A binder at this site has to cover the nonpolar side chains of a helical surface while accommodating the charged groups among them and the polar backbone of a neighboring loop. The target is a helix-turn-helix domain-containing protein from Rhodococcus, possibly a single domain of it, and the binder is an 88-residue minibinder.

Target sequence: MNQEQSQKLARMLRSRREELGLSASQLARRANVAVGTVTRIELAQIPAPKVESLRSIADALDMPITDLLATAALLRDDELPTMPVYLKLKYRDMSPETVAEINRYVESITSRHLHAATGPTGGEDE

Starting binder: SRKAARRFRRYLRFGARILKKNPNISKRELRRKLRRKVRRDGAPPKLEEMAQSVLMLIAFVLEKAPGADPEEVEPYLSRKFVRRFFPQ

Folding the sequences together gives this model.
């Protein structure tokens, strides 16, 4: 992971932690990791954080592990981040307002067509 | 179904290819081209509606990110919506 990726990961974790009202110590306790692990990641000082640590931290922050892995450039080819994270990683100059607008559009399409997804393929094939 | 999911992805790839070759195509003409493809294929109207919705979203993303490659945006969105519309 390069320094730019480390800084993006740091900002993502700090932003989510602060949104939840958690201190670095409280996050570390929730994730069952050393507080130094949390603080070094948030200072962009760990270029290769362990996937296991990122998973524990993602769980503690109630966020998709795939969003953290995408930000850290650890995402596998068959994994997808959420739409807001995808846009932020691919189109760094896109405003937060535009990202939110696109994400609302994604969710409206999902909601509009949910019953179609349960029609001929609904449950009975699985 | 798996057949429906494969058709869905094929229609979105078709639409993304059009957007790549003609970035200034109107939404009306893009919808018309996709409708013709779907009708020739004999796919259900519901599948067309789903594909049209996601293709319009692809076009919207390209408007908001003018340097974006339709053939990069399409696989992300098609996989996302396949998982939502045709769950395992």
């Amino acid at each position: 992971m390069n320094q730019e990726q480390s800084q993006k990961l740091a900002r993502m974790l700090r932003s989510r932690r602060e949104e939840l009202g958690l201190s670095a110590s409280q996050l570390a306790r929730r994730a069952n990791v050393a507080v130094g692990t949390v603080t070094r990641i948030e200072l962009a000082q760990i270029p290769a954080p362990k996937v296991e640590s990122l998973r524990s931290i993602a769980d503690a922050l109630d966020m998709p592990i795939t969003d953290l892995l995408a930000t850290a450039a650890l995402l596998r080819d068959d994994e997808l981040p959420t739409m807001p994270v995808y846009l932020k990683l691919k189109y760094r100059d896109m405003s937060p307002e535009t990202v939110a607008e696109i994400n609302r559009y994604v969710e409206s399409i999902t909601s509009r067509h949910l019953h179609a997804a349960t029609g001929p393929t609904g449950g009975e094939d699985e | 179904s798996r057949k429906a999911a494969r058709r869905f992805r094929r229609y979105l790839r078709f639409g993304a290819r059009i957007l790549k070759k003609n970035p200034n195509i109107s939404k009306r003409e893009l919808r018309r081209k996709l409708r013709r493809k779907v009708r020739r294929d004999g796919a259900p109207p519901k599948l067309e509606e789903m594909a049209q919705s996601v293709l319009m979203l692809i076009a919207f993303v390209l408007e908001k990110a003018p340097g974006a490659d339709p053939e990069e945006v399409e696989p992300y969105l098609s996989r996302k919506f396949v998982r939502r519309f045709f769950p395992q």

All structures and binding effects here are computed, and only experiments could confirm them.

Initially, the binder's helix 3 lies against target residues from Thr98 to His113, while its helix 4 reaches both that stretch and the target loop around Pro81. Each variant is made from, and compared with, the incumbent, the best binder so far.

The first variant combines Ala65 to Gly, Tyr76 to Trp, Arg79 to Leu and Phe85 to Val, for a large predicted loss. In the incumbent, Ala65 touches target Tyr91, Phe85 touches target His113, and Tyr76 and Arg79 hydrogen-bond to the target backbone. The variant cannot be placed reliably, and no single mutation can be blamed.

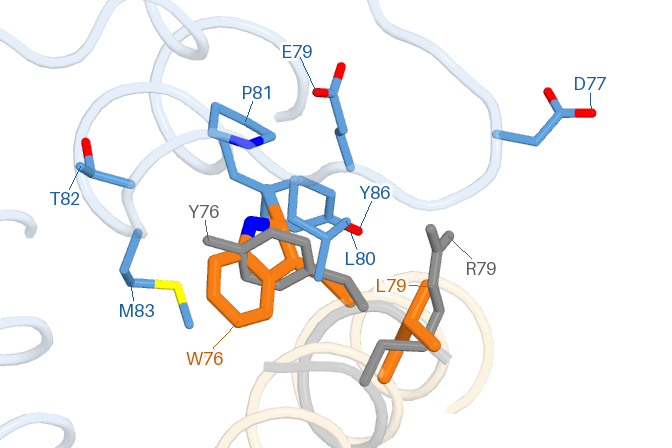
Tyr76 to Trp and Arg79 to Leu, with old side chains in gray, new ones in orange, and target residues including Asp77, Leu80 and Tyr86 in blue. Throughout, dashed lines are the polar contacts of just the one model drawn; the text counts only contacts that most of the models share.

Ser1 to Ala, Arg83 to Tyr, Arg84 to Ile and Gln88 to Met together leave predicted affinity about level. Neither end of the binder steadily touches the target. Position 83 lets go of target Asp78 and Leu80, and position 84 still meets target Thr110 but loses its hydrogen bond there and its salt bridge to target Glu107. These arginine contacts appear dispensable, unless the mutations offset one another.

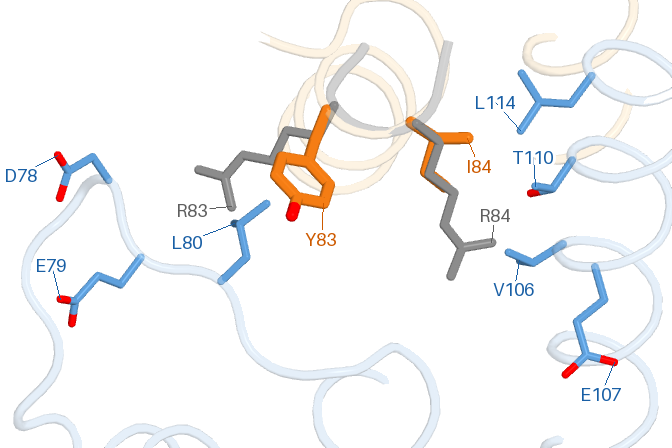
Arg84 to Ile and Arg83 to Tyr, with target Asp78, Leu80, Glu107 and Thr110.

Met50 to Leu brings a predicted gain and is carried forward. Both side chains rest on target His113. Elsewhere, binder Phe85 picks up target Thr110, while binder Arg84 loses its salt bridge and hydrogen bond. Leucine, being less flexible, may make the same contact at a lower entropic cost, though the contacts alone do not explain the gain.

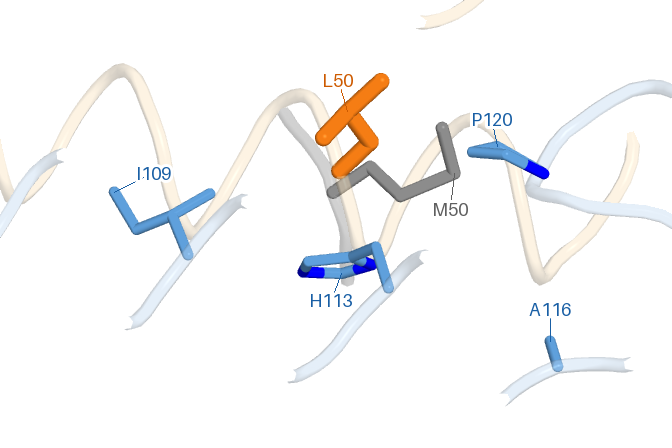
Met50 to Leu beside target Ile109 and His113.

With Lys46 to Pro, Val73 to Trp, Tyr76 to Trp and Arg79 to Lys, the design is far less likely to bind, by the model. No dependable arrangement of the complex emerges. Proline could disturb helix 3, and the backbone hydrogen bonds made by binder Tyr76 and Arg79 are at risk, but these possibilities cannot be separated.

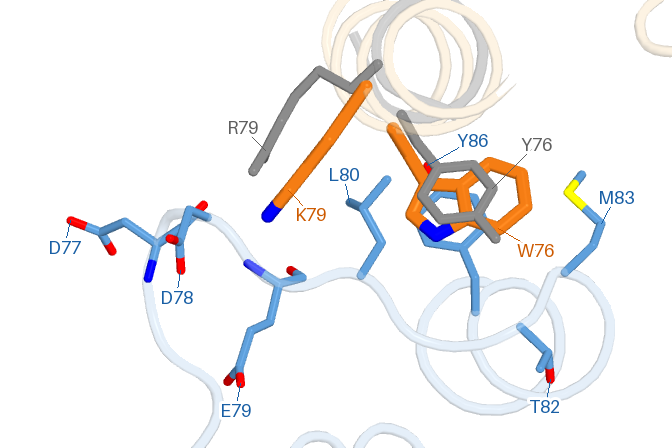
Tyr76 to Trp and Arg79 to Lys, with the variant laid onto the earlier design's pose near target Asp77, Leu80 and Met83.

Ala65 to Glu is expected to help, and it joins the incumbent. Alanine in this binder loop touches only target Tyr91, whereas glutamate also reaches target Met94. No salt bridge appears, so the benefit may come from the longer side chain's packing more than from its charge.

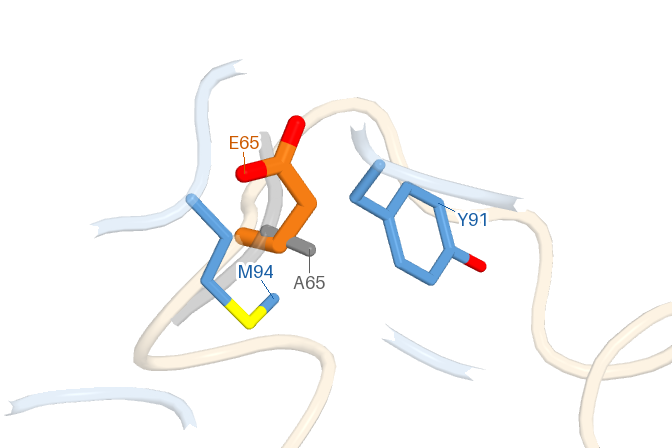
Ala65 to Glu with target Tyr91 and Met94.

Phe85 to Leu makes no clear difference to the prediction and is not kept. Leucine holds on to target His113 and Leu114 but gives up target Thr110 and Pro120. Helix 3 of the binder also sheds some packing, while its Arg84 in helix 4 regains the salt bridge to target Glu107, perhaps in compensation.

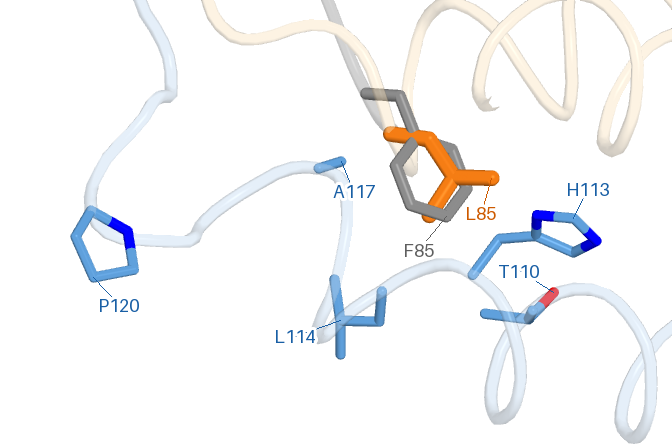
Phe85 to Leu among target Thr110, His113, Leu114 and Pro120.

Glu49 to Ala roughly ties with the incumbent by the score, so glutamate stays. Either residue only grazes target His113, which suggests that this side chain contributes little to the interface.

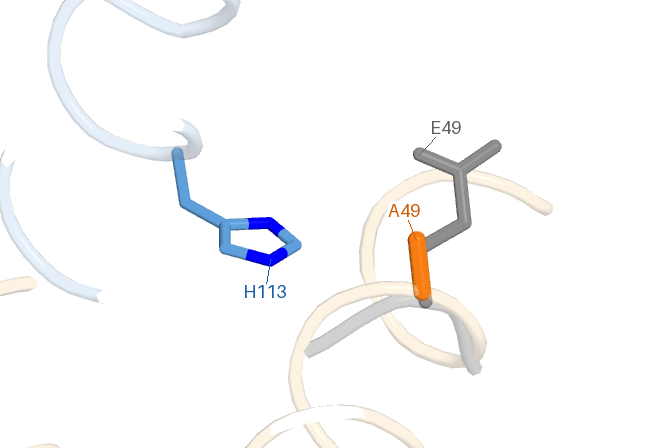
Glu49 to Ala next to target His113.

When Val61 to Ile, Val73 to Phe, Arg79 to Ala and Lys80 to Leu are combined, predicted affinity rises, and this variant becomes the incumbent. Ile61 stays on target Ile102, and Phe73 settles against target Tyr86, which valine hardly reaches. Ala79 still touches target Leu80 but gives up a hydrogen bond to the backbone of target Asp77. The binder's own Leu80 only brushes target Val106, where lysine packs, and binder Arg84 gains polar links to target Glu107 and Thr110. The new aromatic contact is a plausible contributor, but no variant isolates it.

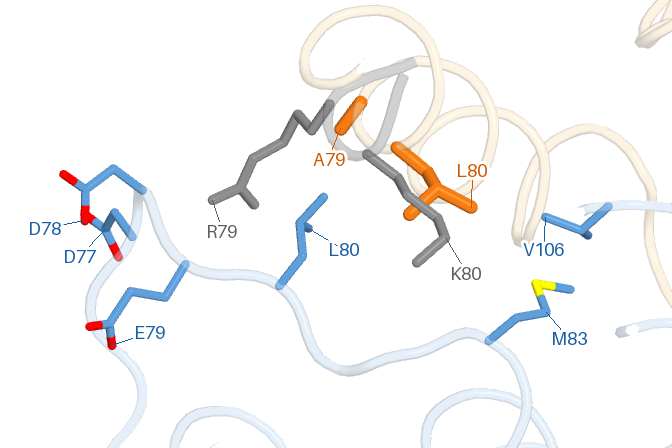
Arg79 to Ala and Lys80 to Leu, with target Asp77, Leu80 and Val106.

Ile61 to Tyr is inferior by the score. The tyrosine leaves target Ile102 to lie against target Tyr91 and hydrogen-bond with it. Meanwhile binder Glu65 loses that same residue, and binder Leu77 loses target Met83. The new bond apparently does not repay the packing that a compact aliphatic side chain allows.

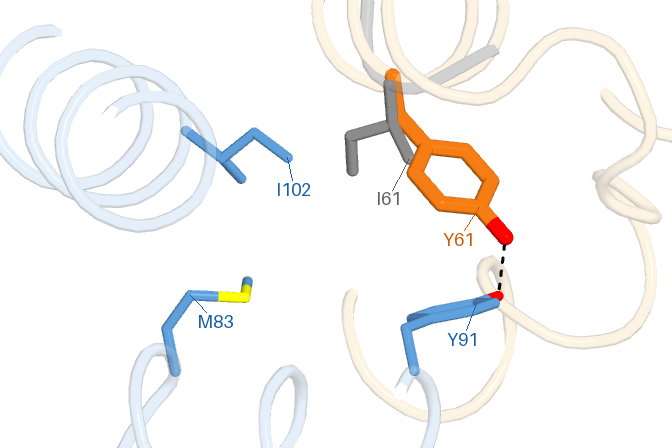
Ile61 to Tyr with target Met83, Tyr91 and Ile102.

Phe85 to Leu, now made on the updated incumbent, is predicted to be about neutral and is not adopted. Leucine matches phenylalanine's contacts with target Thr110, His113 and Leu114. Similar results in two backgrounds suggest that this position does not require an aromatic ring.

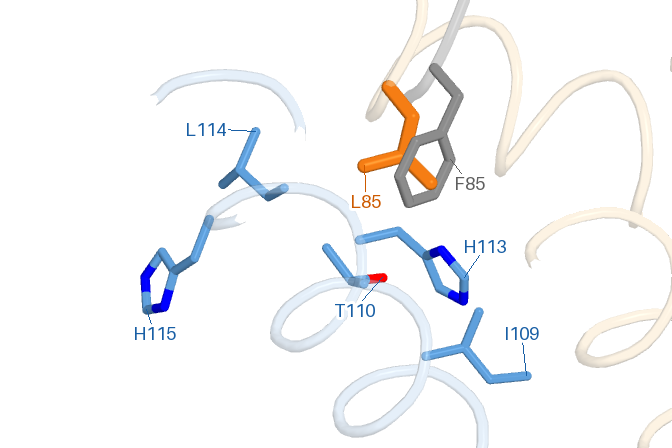
Phe85 to Leu beside target Thr110, His113 and Leu114.

Tyr76 to Trp, on its own, gives a predicted loss. Tyrosine nestles among target Leu80, Pro81, Met83 and Tyr86 and hydrogen-bonds to the backbone of target Pro81, Thr82 and Met83. Tryptophan retains much of the packing but none of those bonds. Loop backbone often has unpaired polar groups, and the tyrosine hydroxyl seems well placed to satisfy them.

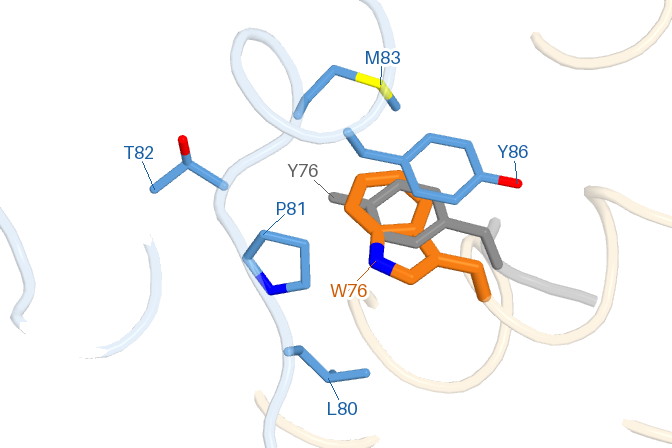
Tyr76 to Trp with target Pro81, Thr82, Met83 and Tyr86.

With Tyr76 to Leu, predicted affinity falls sharply. Leucine packs against the same target residues as tyrosine, yet makes no hydrogen bonds. Nonpolar contact alone thus appears insufficient, and the heavier loss than with tryptophan may reflect leucine's smaller surface.

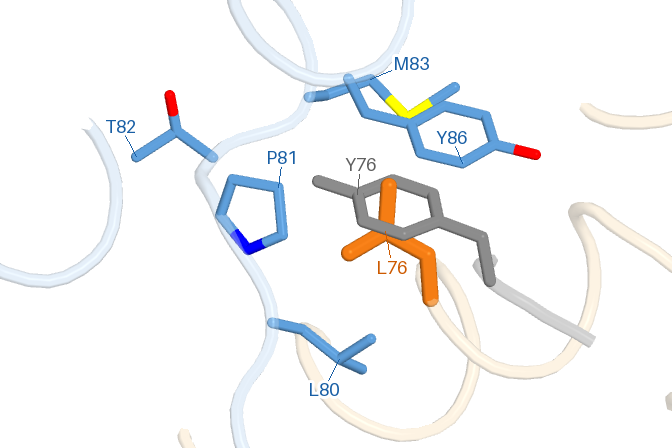
Tyr76 to Leu among target Leu80, Pro81, Met83 and Tyr86.

Tyr76 to Pro is expected to hurt badly. Of the tyrosine's partners only target Tyr86 remains, and a new hydrogen bond from the backbone of binder Glu72 to that residue does not make up the difference. Proline lacks a backbone NH and may also distort helix 4.

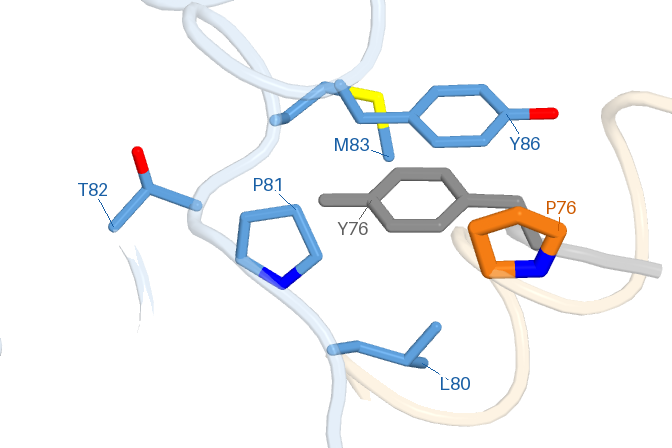
Tyr76 to Pro near target Pro81, Met83 and Tyr86.

Val54 to Lys is far inferior by the score. Valine scarcely meets target Ile109, whereas lysine presses against it, and the binder shifts. Binder Ser53 and Phe81 both lose that isoleucine, and binder Arg84 loses its salt bridge. A long, charged side chain probably crowds this nonpolar patch and is costly to take out of water.

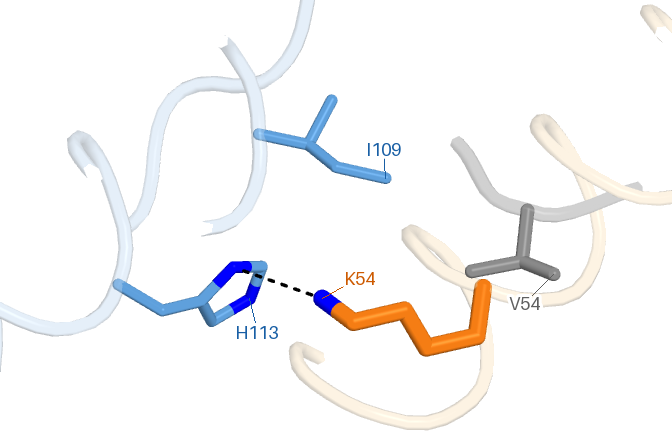
Val54 to Lys with target Ile109 and His113.

Leu80 to Glu makes the design less likely to bind, by the model. Leucine lightly touches target Leu80 and Val106, glutamate skims only the former, and binder Leu57 loses target Val106. Since lysine packs at this position in earlier designs, the trouble may be specifically negative charge near an acidic target loop, though the contacts do not establish that.

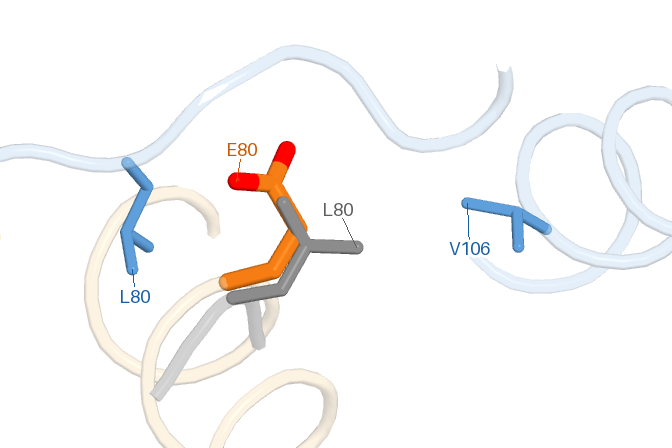
Binder Leu80 to Glu beside target Leu80 and Val106.

Leu57 to Tyr lowers predicted affinity. Tyrosine keeps leucine's contacts with target Tyr105, Val106 and Ile109, adds target Met83 and Ile102, and hydrogen-bonds to the latter's backbone. However, binder Ser53 loses target Ile109 and binder Leu77 loses target Met83. The larger ring seems to make its contacts at its neighbors' expense.

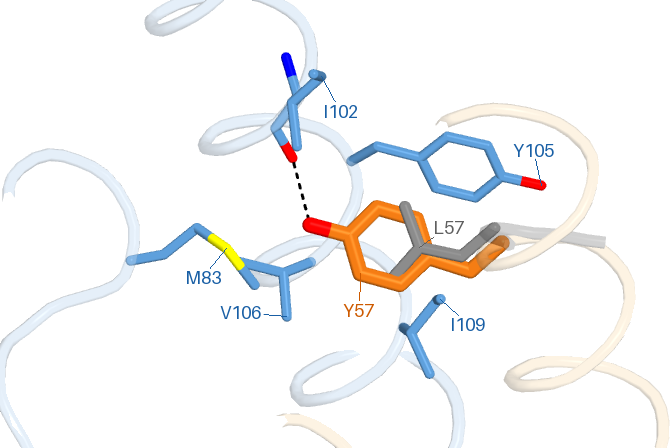
Leu57 to Tyr among target Met83, Ile102, Tyr105, Val106 and Ile109.

Combining Glu65 to Tyr, Phe73 to Trp, Leu80 to Ile and Arg83 to His produces a large predicted loss. Tyr65 keeps target Tyr91 and Met94, and Ile80 remains marginal. Trp73 spreads from target Tyr86 to target Met83, Leu87 and Tyr91, hydrogen-bonding to the last, while His83 loses arginine's hold on the target loop. An earlier variant loses that hold without a net penalty, so crowding is a possibility, but the cause is unresolved.

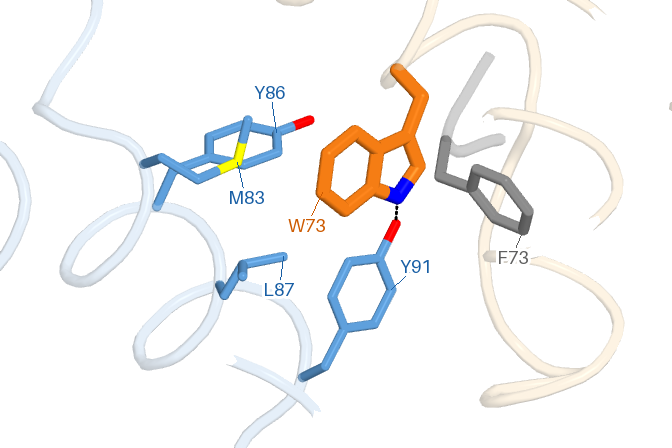
Phe73 to Trp with target Met83, Tyr86, Leu87 and Tyr91.

Phe86 to Gln is expected to hurt. Neither residue has a lasting target contact, yet the binder moves and its Phe85 loses target Thr110 and His113. The effect looks indirect, perhaps because Phe86 helps hold the end of helix 4 in place.

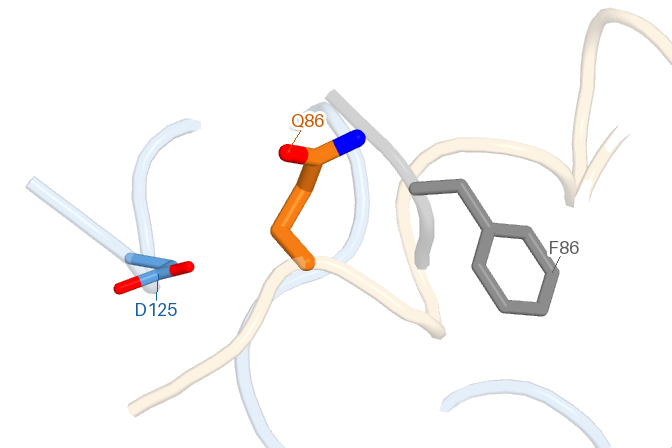
Phe86 to Gln, with the old binder laid onto the new pose and target Asp125 shown.

The best design overall is the last incumbent, which is far superior to the start by the score and has a confidently predicted interface. It carries Met50 to Leu, Val61 to Ile, Ala65 to Glu, Val73 to Phe, Arg79 to Ala and Lys80 to Leu.

Final binder: SRKAARRFRRYLRFGARILKKNPNISKRELRRKLRRKVRRDGAPPKLEELAQSVLMLIAFILEKEPGADPEEFEPYLSALFVRRFFPQ

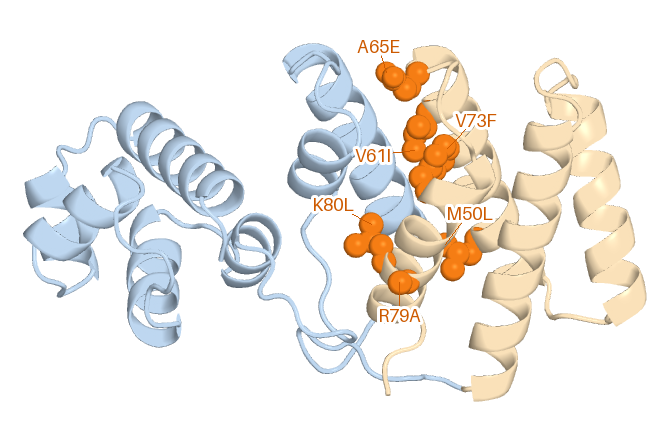
The whole final complex, with the target in pale blue, the binder in pale orange and side chains that differ from the start as orange spheres.

The predictions most clearly favor tyrosine at binder position 76, where it both packs and hydrogen-bonds to the backbone of target Pro81 to Met83. Along helix 3 they favor medium-sized aliphatic residues: Leu50 on target His113, Leu57 on target Tyr105, Val106 and Ile109, and Ile61 on target Ile102. Binder Phe60 and Phe81 share that surface but are untested. Glu65 is preferred to alanine beside target Tyr91 and Met94, while Phe73 on target Tyr86 is supported only as part of a group. Position 85 accepts phenylalanine or leucine, and Phe86 is worth keeping despite making no steady target contact.

The predictions disfavor replacing binder Tyr76 with tryptophan, leucine or proline, and placing tyrosine at 57 or 61, lysine at 54 or glutamate at 80. On this target, a side chain's new contacts have to be weighed against the packing its neighbors lose.